Side-chain edits in a minibinder against glutamyl-tRNA amidotransferase

The target is a bacterial glutamyl-tRNA amidotransferase, or possibly one domain of it. The site is a largely helical surface where charged side chains surround exposed methionines, isoleucines and a tyrosine.

Target sequence: MSLLDRINADIKEAMKARDSLRLSVLRMLKSAIDYAAIEKKTDSLPDDAIVQVIQKEAKKRQDSIAQYESAGRADAAAQESDEQKILQNYLPKQLSADELESLVKDAIAEAGATSRKAMGQVMKIAVAKAAGRADGKSISALAGKLLS

Starting binder, 92 residues: SRRAERDVDRILDAARIAGVDLRREDMEVFEDPQGNLFVTPRAEGREPRLEAEIEFLEEILEEMPEEEQEGMRRFLELLRRAAERQRRRERQ

Folding the sequences together gives this model.
């Protein structure tokens, strides 16, 4: 059963349970997945690409939480946190900052990379090693920092 | 509402990244029978998603609580009319 099949089944269950927050979050996620498929010129995304979409959407909620907290809006931050938890249920356990750094350093070493010219190979190796436990943007930002 | 505005913004951003020319005035907001907002592009382009959502909702209609089924049928009819409007716009 694909990750998209799980998301669709969970939308169905949210409707039957009248879980309006979960339904809203998952409908938005499904839209984001559909546009990502258009970008990649495919009719369906593989699960690892869907995980990347989910990570991006969860990151947006994390940014909103920080913004609301700094503005003293604890109730809005709590709502964003609830949305983020719904998204995170579809992700494997995410790497800590230290684990991610070690993973990217290992990928750089495996690629034999000494400069940003090898970024593509580093990213290919690092994304495979991460196996959905980190988003691609976080990996690329760290790889870029370490190769500079 | 603030959630609906964020959902619209996020959909527009995803479309822009995908190279789909979608504007805020091309978005349509529906309210389902449970009061949840459903946001979809008004203009048809490369998006068969409204028809796919209609098919998805038709699959679950009989599994819904009986008191909600008539409301869902009316919502589905509203979505079908929106899909027809999108197809007419595309042909013009």
């Amino acid at each position: 059963m694909s990750l998209l099949d799980r998301i669709n089944a969970d939308i169905k269950e949210a409707m039957k349970a009248r879980d309006s927050l979960r339904l809203s979050v998952l409908r938005m996620l499904k839209s984001a997945i559909d546009y990502a498929a258009i970008e990649k010129k495919t009719d369906s995304l593989p699960d690892d690409a869907i995980v990347q979409v989910i990570q991006k959407e969860a990151k947006k909620r994390q940014d909103s939480i920080a913004q609301y907290e700094s503005a003293g809006r604890a109730d809005a931050a709590a709502q964003e946190s609830d949305e983020q938890k719904i998204l995170q249920n579809y992700l494997p356990k995410q790497l800590s900052a230290d684990e991610l750094e070690s993973l990217v350093k290992d990928a750089i070493a495996e690629a034999g990379a000494t400069s940003r010219k090898a970024m593509g190979q580093v990213m290919k190796i690092a994304v495979a090693k991460a196996a959905g436990r980190a988003d691609g943007k976080s990996i690329s930002a760290l790889a870029g920092k370490l190769l500079s | 509402s603030r959630r609906a505005e964020r959902d619209v913004d996020r959909i527009l951003d995803a479309a822009r990244i995908a190279g789909v020319d979608l504007r805020r005035e091309d978005m349509e907001v529906f309210e389902d029978p449970q009061g949840n907002l459903f946001v979809t592009p008004r203009a048809e382009g490369r998006e068969p998603r409204l028809e796919a959502e209609i098919e998805f909702l038709e699959e679950i209609l009989e599994e819904m609580p009986e008191e909600e089924q008539e409301g869902m049928r009316r919502f589905l009819e509203l979505l079908r009319r929106a899909a027809e409007r999108q197809r007419r716009r595309e042909r013009q």

All structures and effects described here come from computational prediction, not from measurement.

The first mutant, I11D/R49F, is expected to be a much stronger binder than the start. Both original side chains only graze the target. In the binder's first helix, D11 now hydrogen-bonds to target S31 and Y35, while F49 in the second helix lies against target S31, D34, Y35 and I38. An aromatic ring plausibly suits this partly hydrophobic patch, but neither edit can be credited alone. This mutant becomes the current lead.

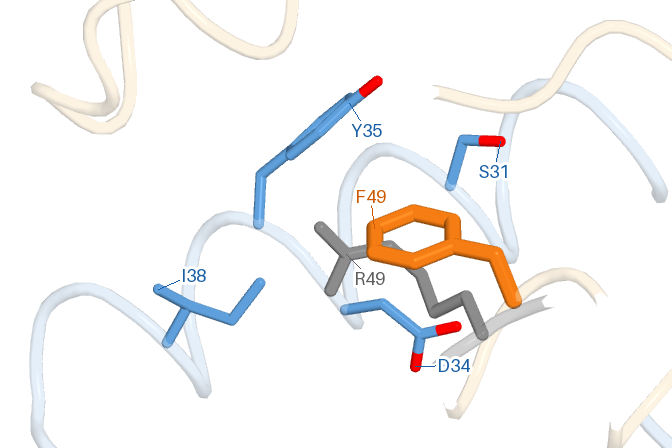
R49F beside target S31, D34, Y35 and I38, with the old side chain gray, the new one orange and target residues blue. These views use one predicted model apiece and draw its polar contacts as dashes; the discussion ignores those that don't recur across predictions.

E53D/E63H is predicted to bind far more weakly than the current lead. In the second helix, E53 and E63 form salt bridges with target R27 and K16, respectively. The mutant cannot be placed reliably, but a shorter aspartate and a mostly neutral histidine could each weaken that pairing.

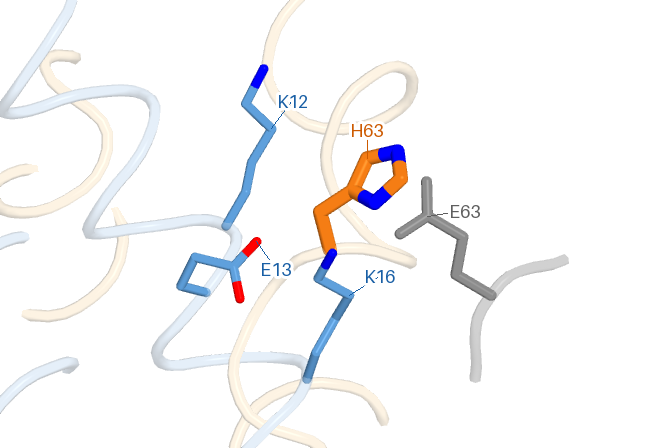
E63H overlaid on the earlier pose, near target K12, E13 and K16.

With Q34E, a much weaker binder is expected. The loop glutamine hydrogen-bonds to the backbone of target M15 and rests against target R18, whereas the mutant has no dependable pose. Glutamate lacks the amide's hydrogen-bond donor, and its charge may sit poorly beside a backbone carbonyl.

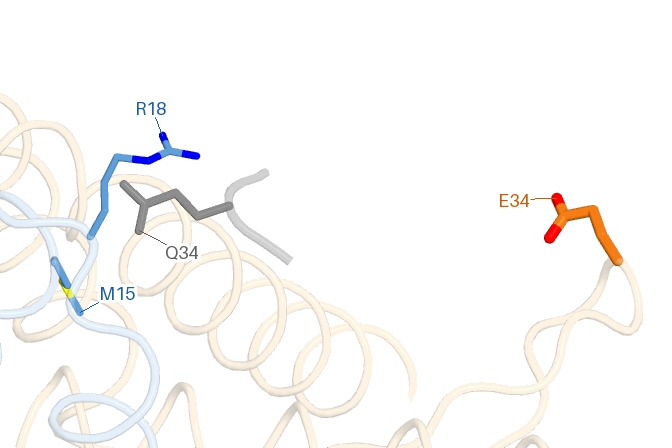
Q34E overlaid on the earlier pose, near target M15 and R18.

N36L sharply weakens predicted binding. In the second strand, leucine keeps the asparagine's contact with target S20 and L23 but loses its hydrogen bond to that serine. A small polar side chain may fit this spot better.

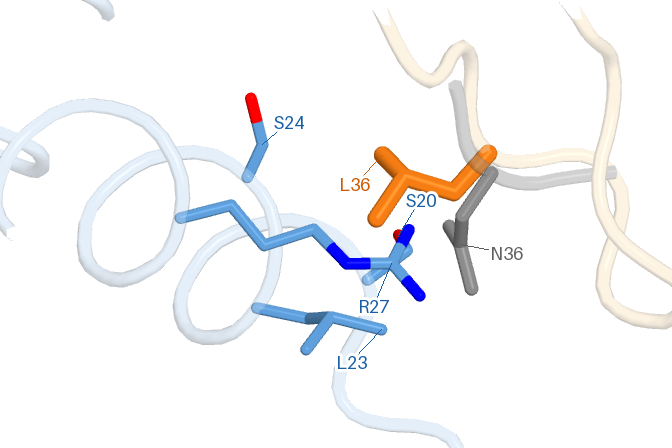
N36L with target S20, L23, S24 and R27.

E5R is expected to be a weaker binder. Neither side chain at this first-helix position touches the target consistently, so the contacts do not explain the result.

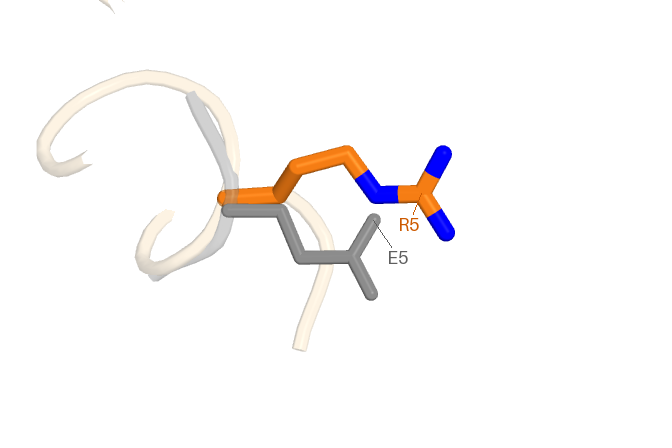
E5R, with no target residue near enough to draw.

For L22G/F38Y, the prediction is much weaker binding. Loop residue L22 leans on target Y35, and strand residue F38 on target R27. Glycine removes a hydrophobic side chain and tyrosine adds a hydroxyl, but the mutant's placement is uncertain and either edit could be responsible.

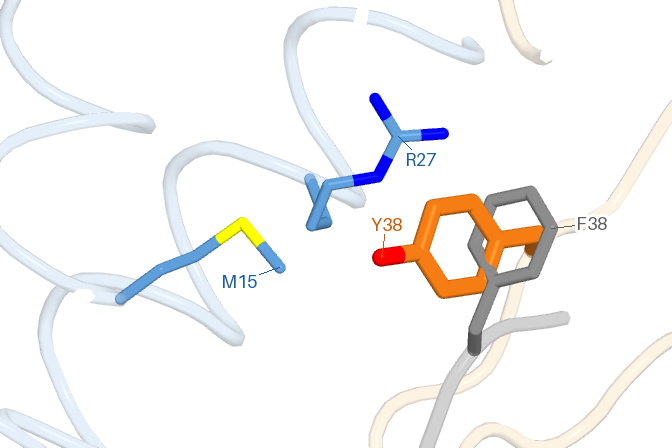
F38Y with target M15 and R27.

G19K is expected to be a far weaker binder. The loop glycine just brushes target E39, while the lysine makes a backbone hydrogen bond with target K60 and salt bridges with target E80 and E83. The binder shifts, and its R6 loses those same acidic partners, suggesting that the new contacts displace a better arrangement.

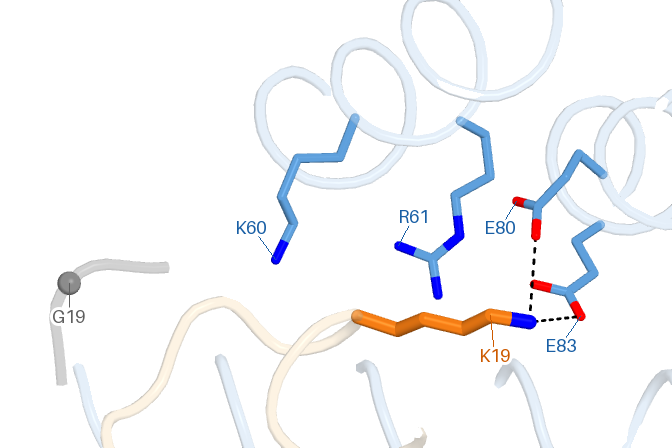
G19K with target K60, R61, E80 and E83, the old binder overlaid on the new pose.

F49W gives much weaker predicted binding. Tryptophan still meets target D34, Y35 and I38, but not S31. Elsewhere, binder R6 parts from target E80 and binder F56 from target N8, so the larger ring may disturb how the binder sits.

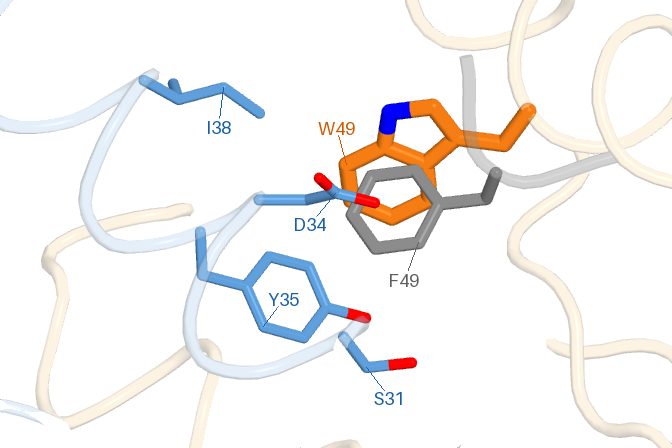
F49W with target S31, D34, Y35 and I38.

Q34F is expected to bind more weakly. Phenylalanine stays against target R18 but cannot hydrogen-bond to the backbone of target M15, which may contribute. Salt bridges from binder R6 to target E83 and binder E59 to target K12 also disappear.

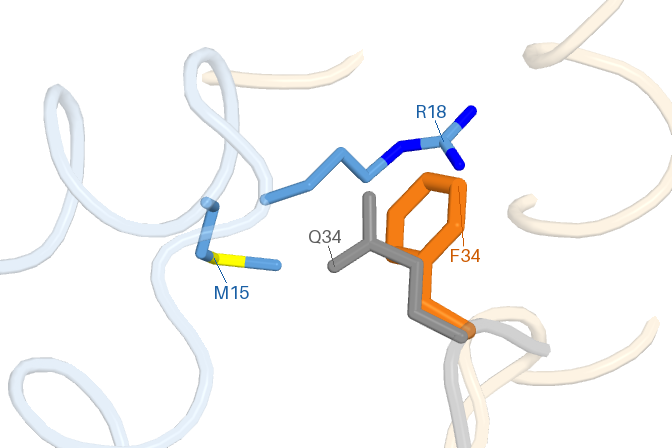
Q34F with target M15 and R18.

Q34Y/E53F is predicted to be a far weaker binder. Y34 touches target R18 without the backbone hydrogen bond, and F53 gives up the salt bridge to target R27 for no lasting contact. Binder D32 also loses its bridge to that arginine. Leaving its charge unpaired is a plausible cost, although the edits are not separated.

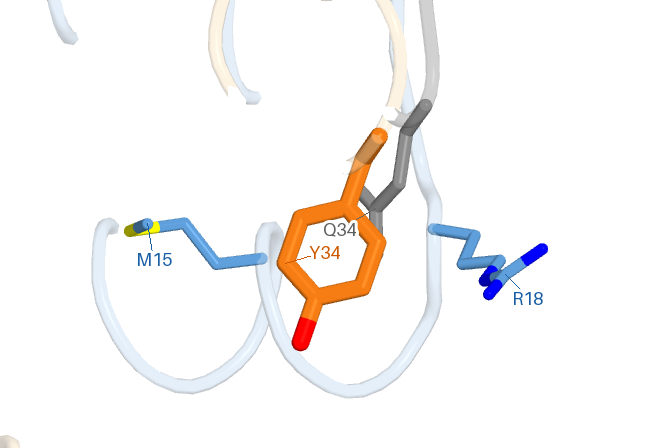
Q34Y with target M15 and R18.

L37P is expected to be a stronger binder and is carried into the current lead. Either residue at this second-strand position hydrogen-bonds to target R27 through its backbone. Binder D7, D32 and Q34 gain contacts with target S24, R27 and M15, respectively, while others lapse, including that of binder F49 with target Y35. Proline may hold the backbone in a favorable shape, but the contacts offer no clear explanation.

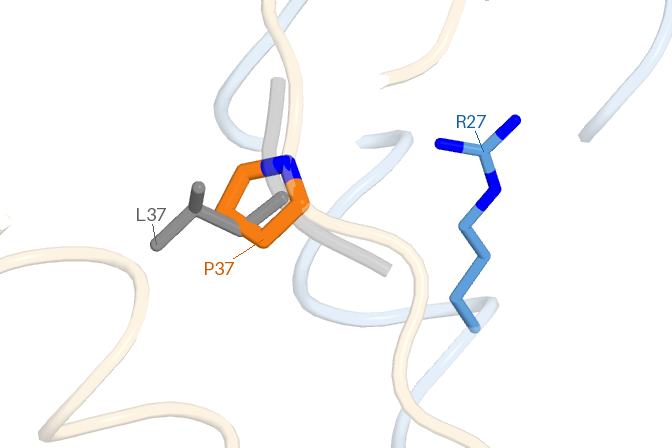
L37P with target R27.

Q34Y/F49L leaves predicted binding about level with the current lead, which is retained. Y34 lies against target M15 and R18 without the hydrogen bond, and L49 keeps target D34 but loses A37 and I38. Neither the glutamine nor the phenylalanine seems indispensable in this background, though the edits could offset each other.

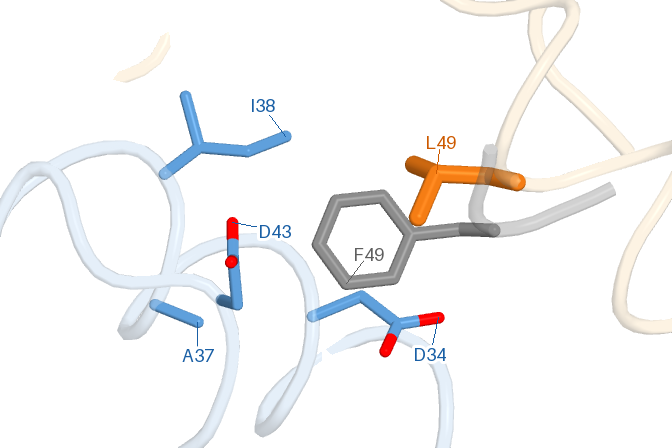
F49L with target D34, A37, I38 and D43.

D32Y is expected to bind much more weakly. In the first strand, tyrosine touches target M15 and R27 but cannot form the aspartate's salt bridge to that arginine. New hydrogen bonds from binder N36 to target S20 and S24 apparently do not compensate.

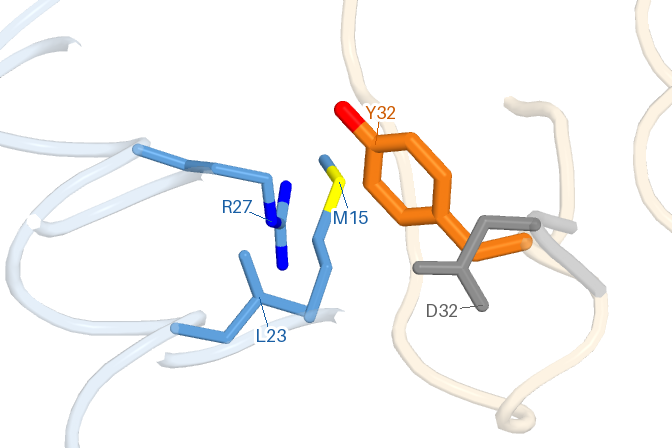
D32Y with target M15, L23 and R27.

For N36D, a far weaker binder is predicted. The asparagine rests on target L23, and the mutant yields no trustworthy pose. Because the side chains are similar in size, the added charge or missing amide donor is the likely cause.

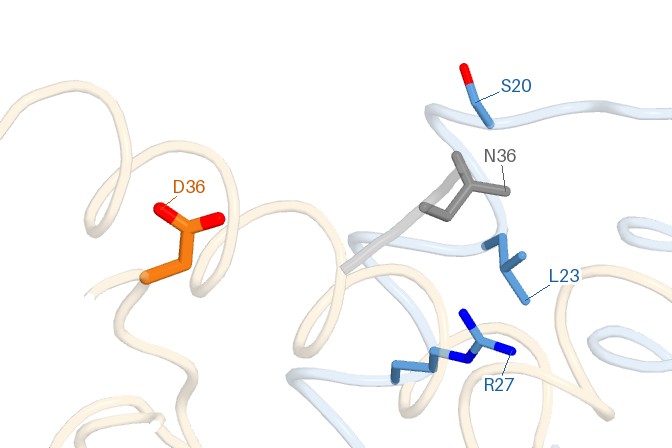
N36D overlaid on the earlier pose, near target S20, L23 and R27.

D11V strengthens predicted binding and joins the current lead. Valine exchanges the hydrogen bonds to target S31 and Y35 for contact with target M28. Nearby, binder A14 leaves target A32 and Y35 for target M28 and E57. A compact hydrophobic residue may let the first helix settle better against the methionine.

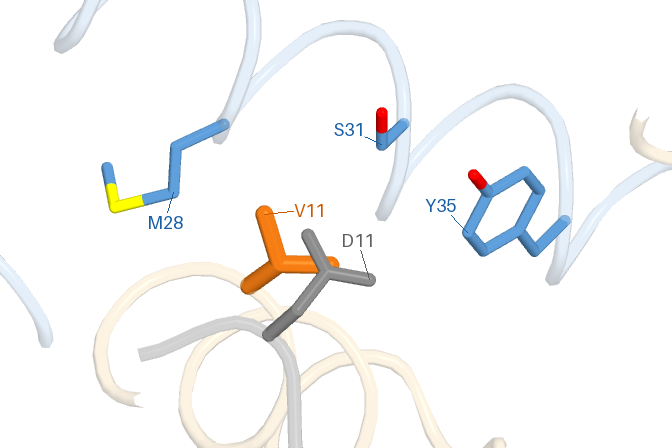
D11V with target M28, S31 and Y35.

D32I is expected to be a much weaker binder. Isoleucine cannot replace the salt bridge to target R27, and the mutant's position on the target is unresolved. Together with D32Y, this suggests that negative charge matters here.

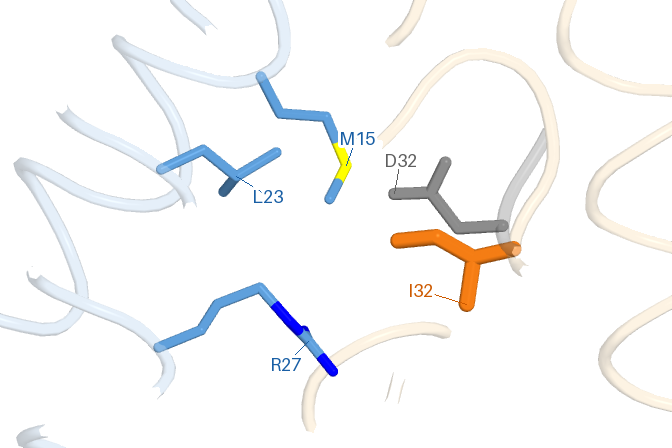
D32I with target M15, L23 and R27.

With T40I, expected binding is essentially unchanged, and the edit is not kept. Both side chains at this second-strand position only skim target Y35, which may explain the tolerance. Binder E53 trades packing against that tyrosine for a hydrogen bond to target S31.

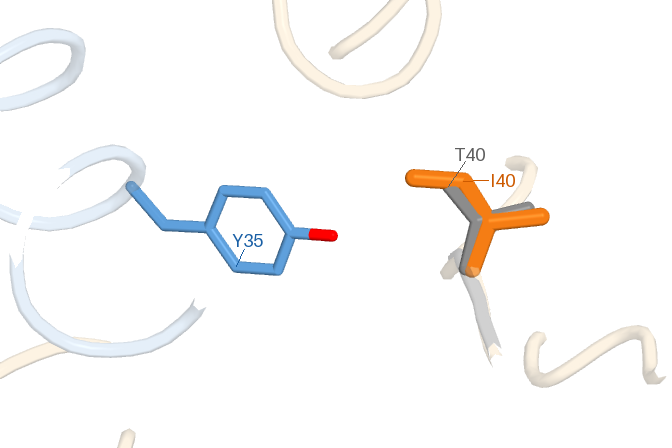
T40I with target Y35.

D13E/N36W is predicted to bind far more weakly. In the current lead, first-helix D13 pairs with target K60 close to the like-charged target E57, and binder N36 touches target L23. The mutant cannot be positioned with confidence. Tryptophan may be too bulky, but the longer acid could also contribute.

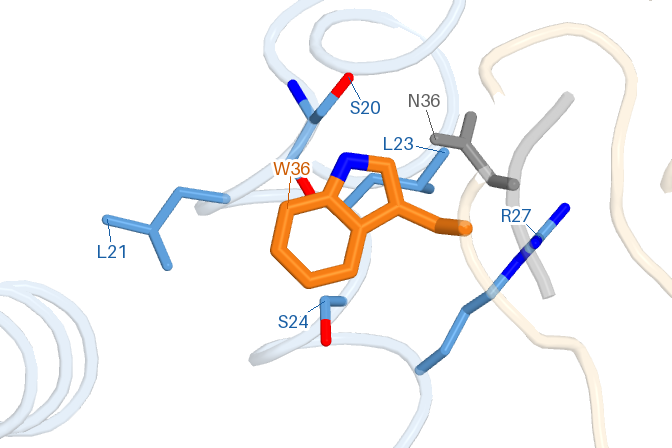
N36W with target S20, L21, L23, S24 and R27.

The best design overall is I11V/L37P/R49F relative to the start. It is expected to be a much stronger binder than the starting design, and its interface is predicted with confidence.

Final sequence: SRRAERDVDRVLDAARIAGVDLRREDMEVFEDPQGNPFVTPRAEGREPFLEAEIEFLEEILEEMPEEEQEGMRRFLELLRRAAERQRRRERQ

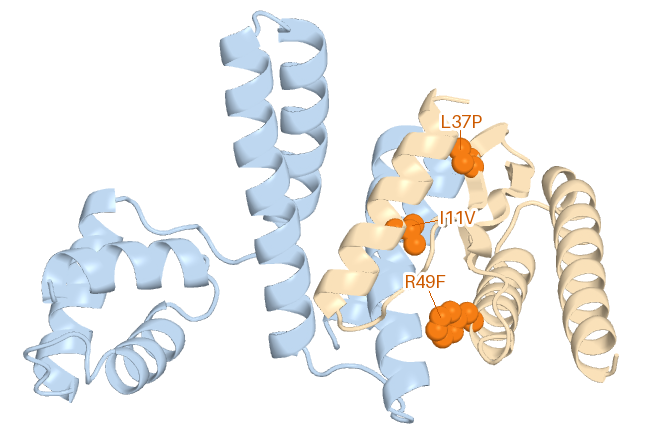
The final complex, with the target pale blue, the binder pale orange and the I11V/L37P/R49F side chains as orange spheres.

The predictions favor a binder that surrounds target R27 with an aspartate at position 32, phenylalanine at 38 and a proline backbone at 37. They favor a compact hydrophobic residue at binder position 11 against target M28, and phenylalanine at 49 against target Y35 and I38, with leucine tolerated there alongside Q34Y. Neutral amides suit binder positions 34 and 36, facing target M15 and R18 and target L23, respectively. Binder L22, F38, E53 and E63 appear worth keeping, although that evidence comes only from paired edits. The predictions disfavor removing the charge at binder position 32, adding an acid at 34 or 36, placing leucine at 36 or tryptophan at 49, and introducing arginine at 5 or lysine at 19.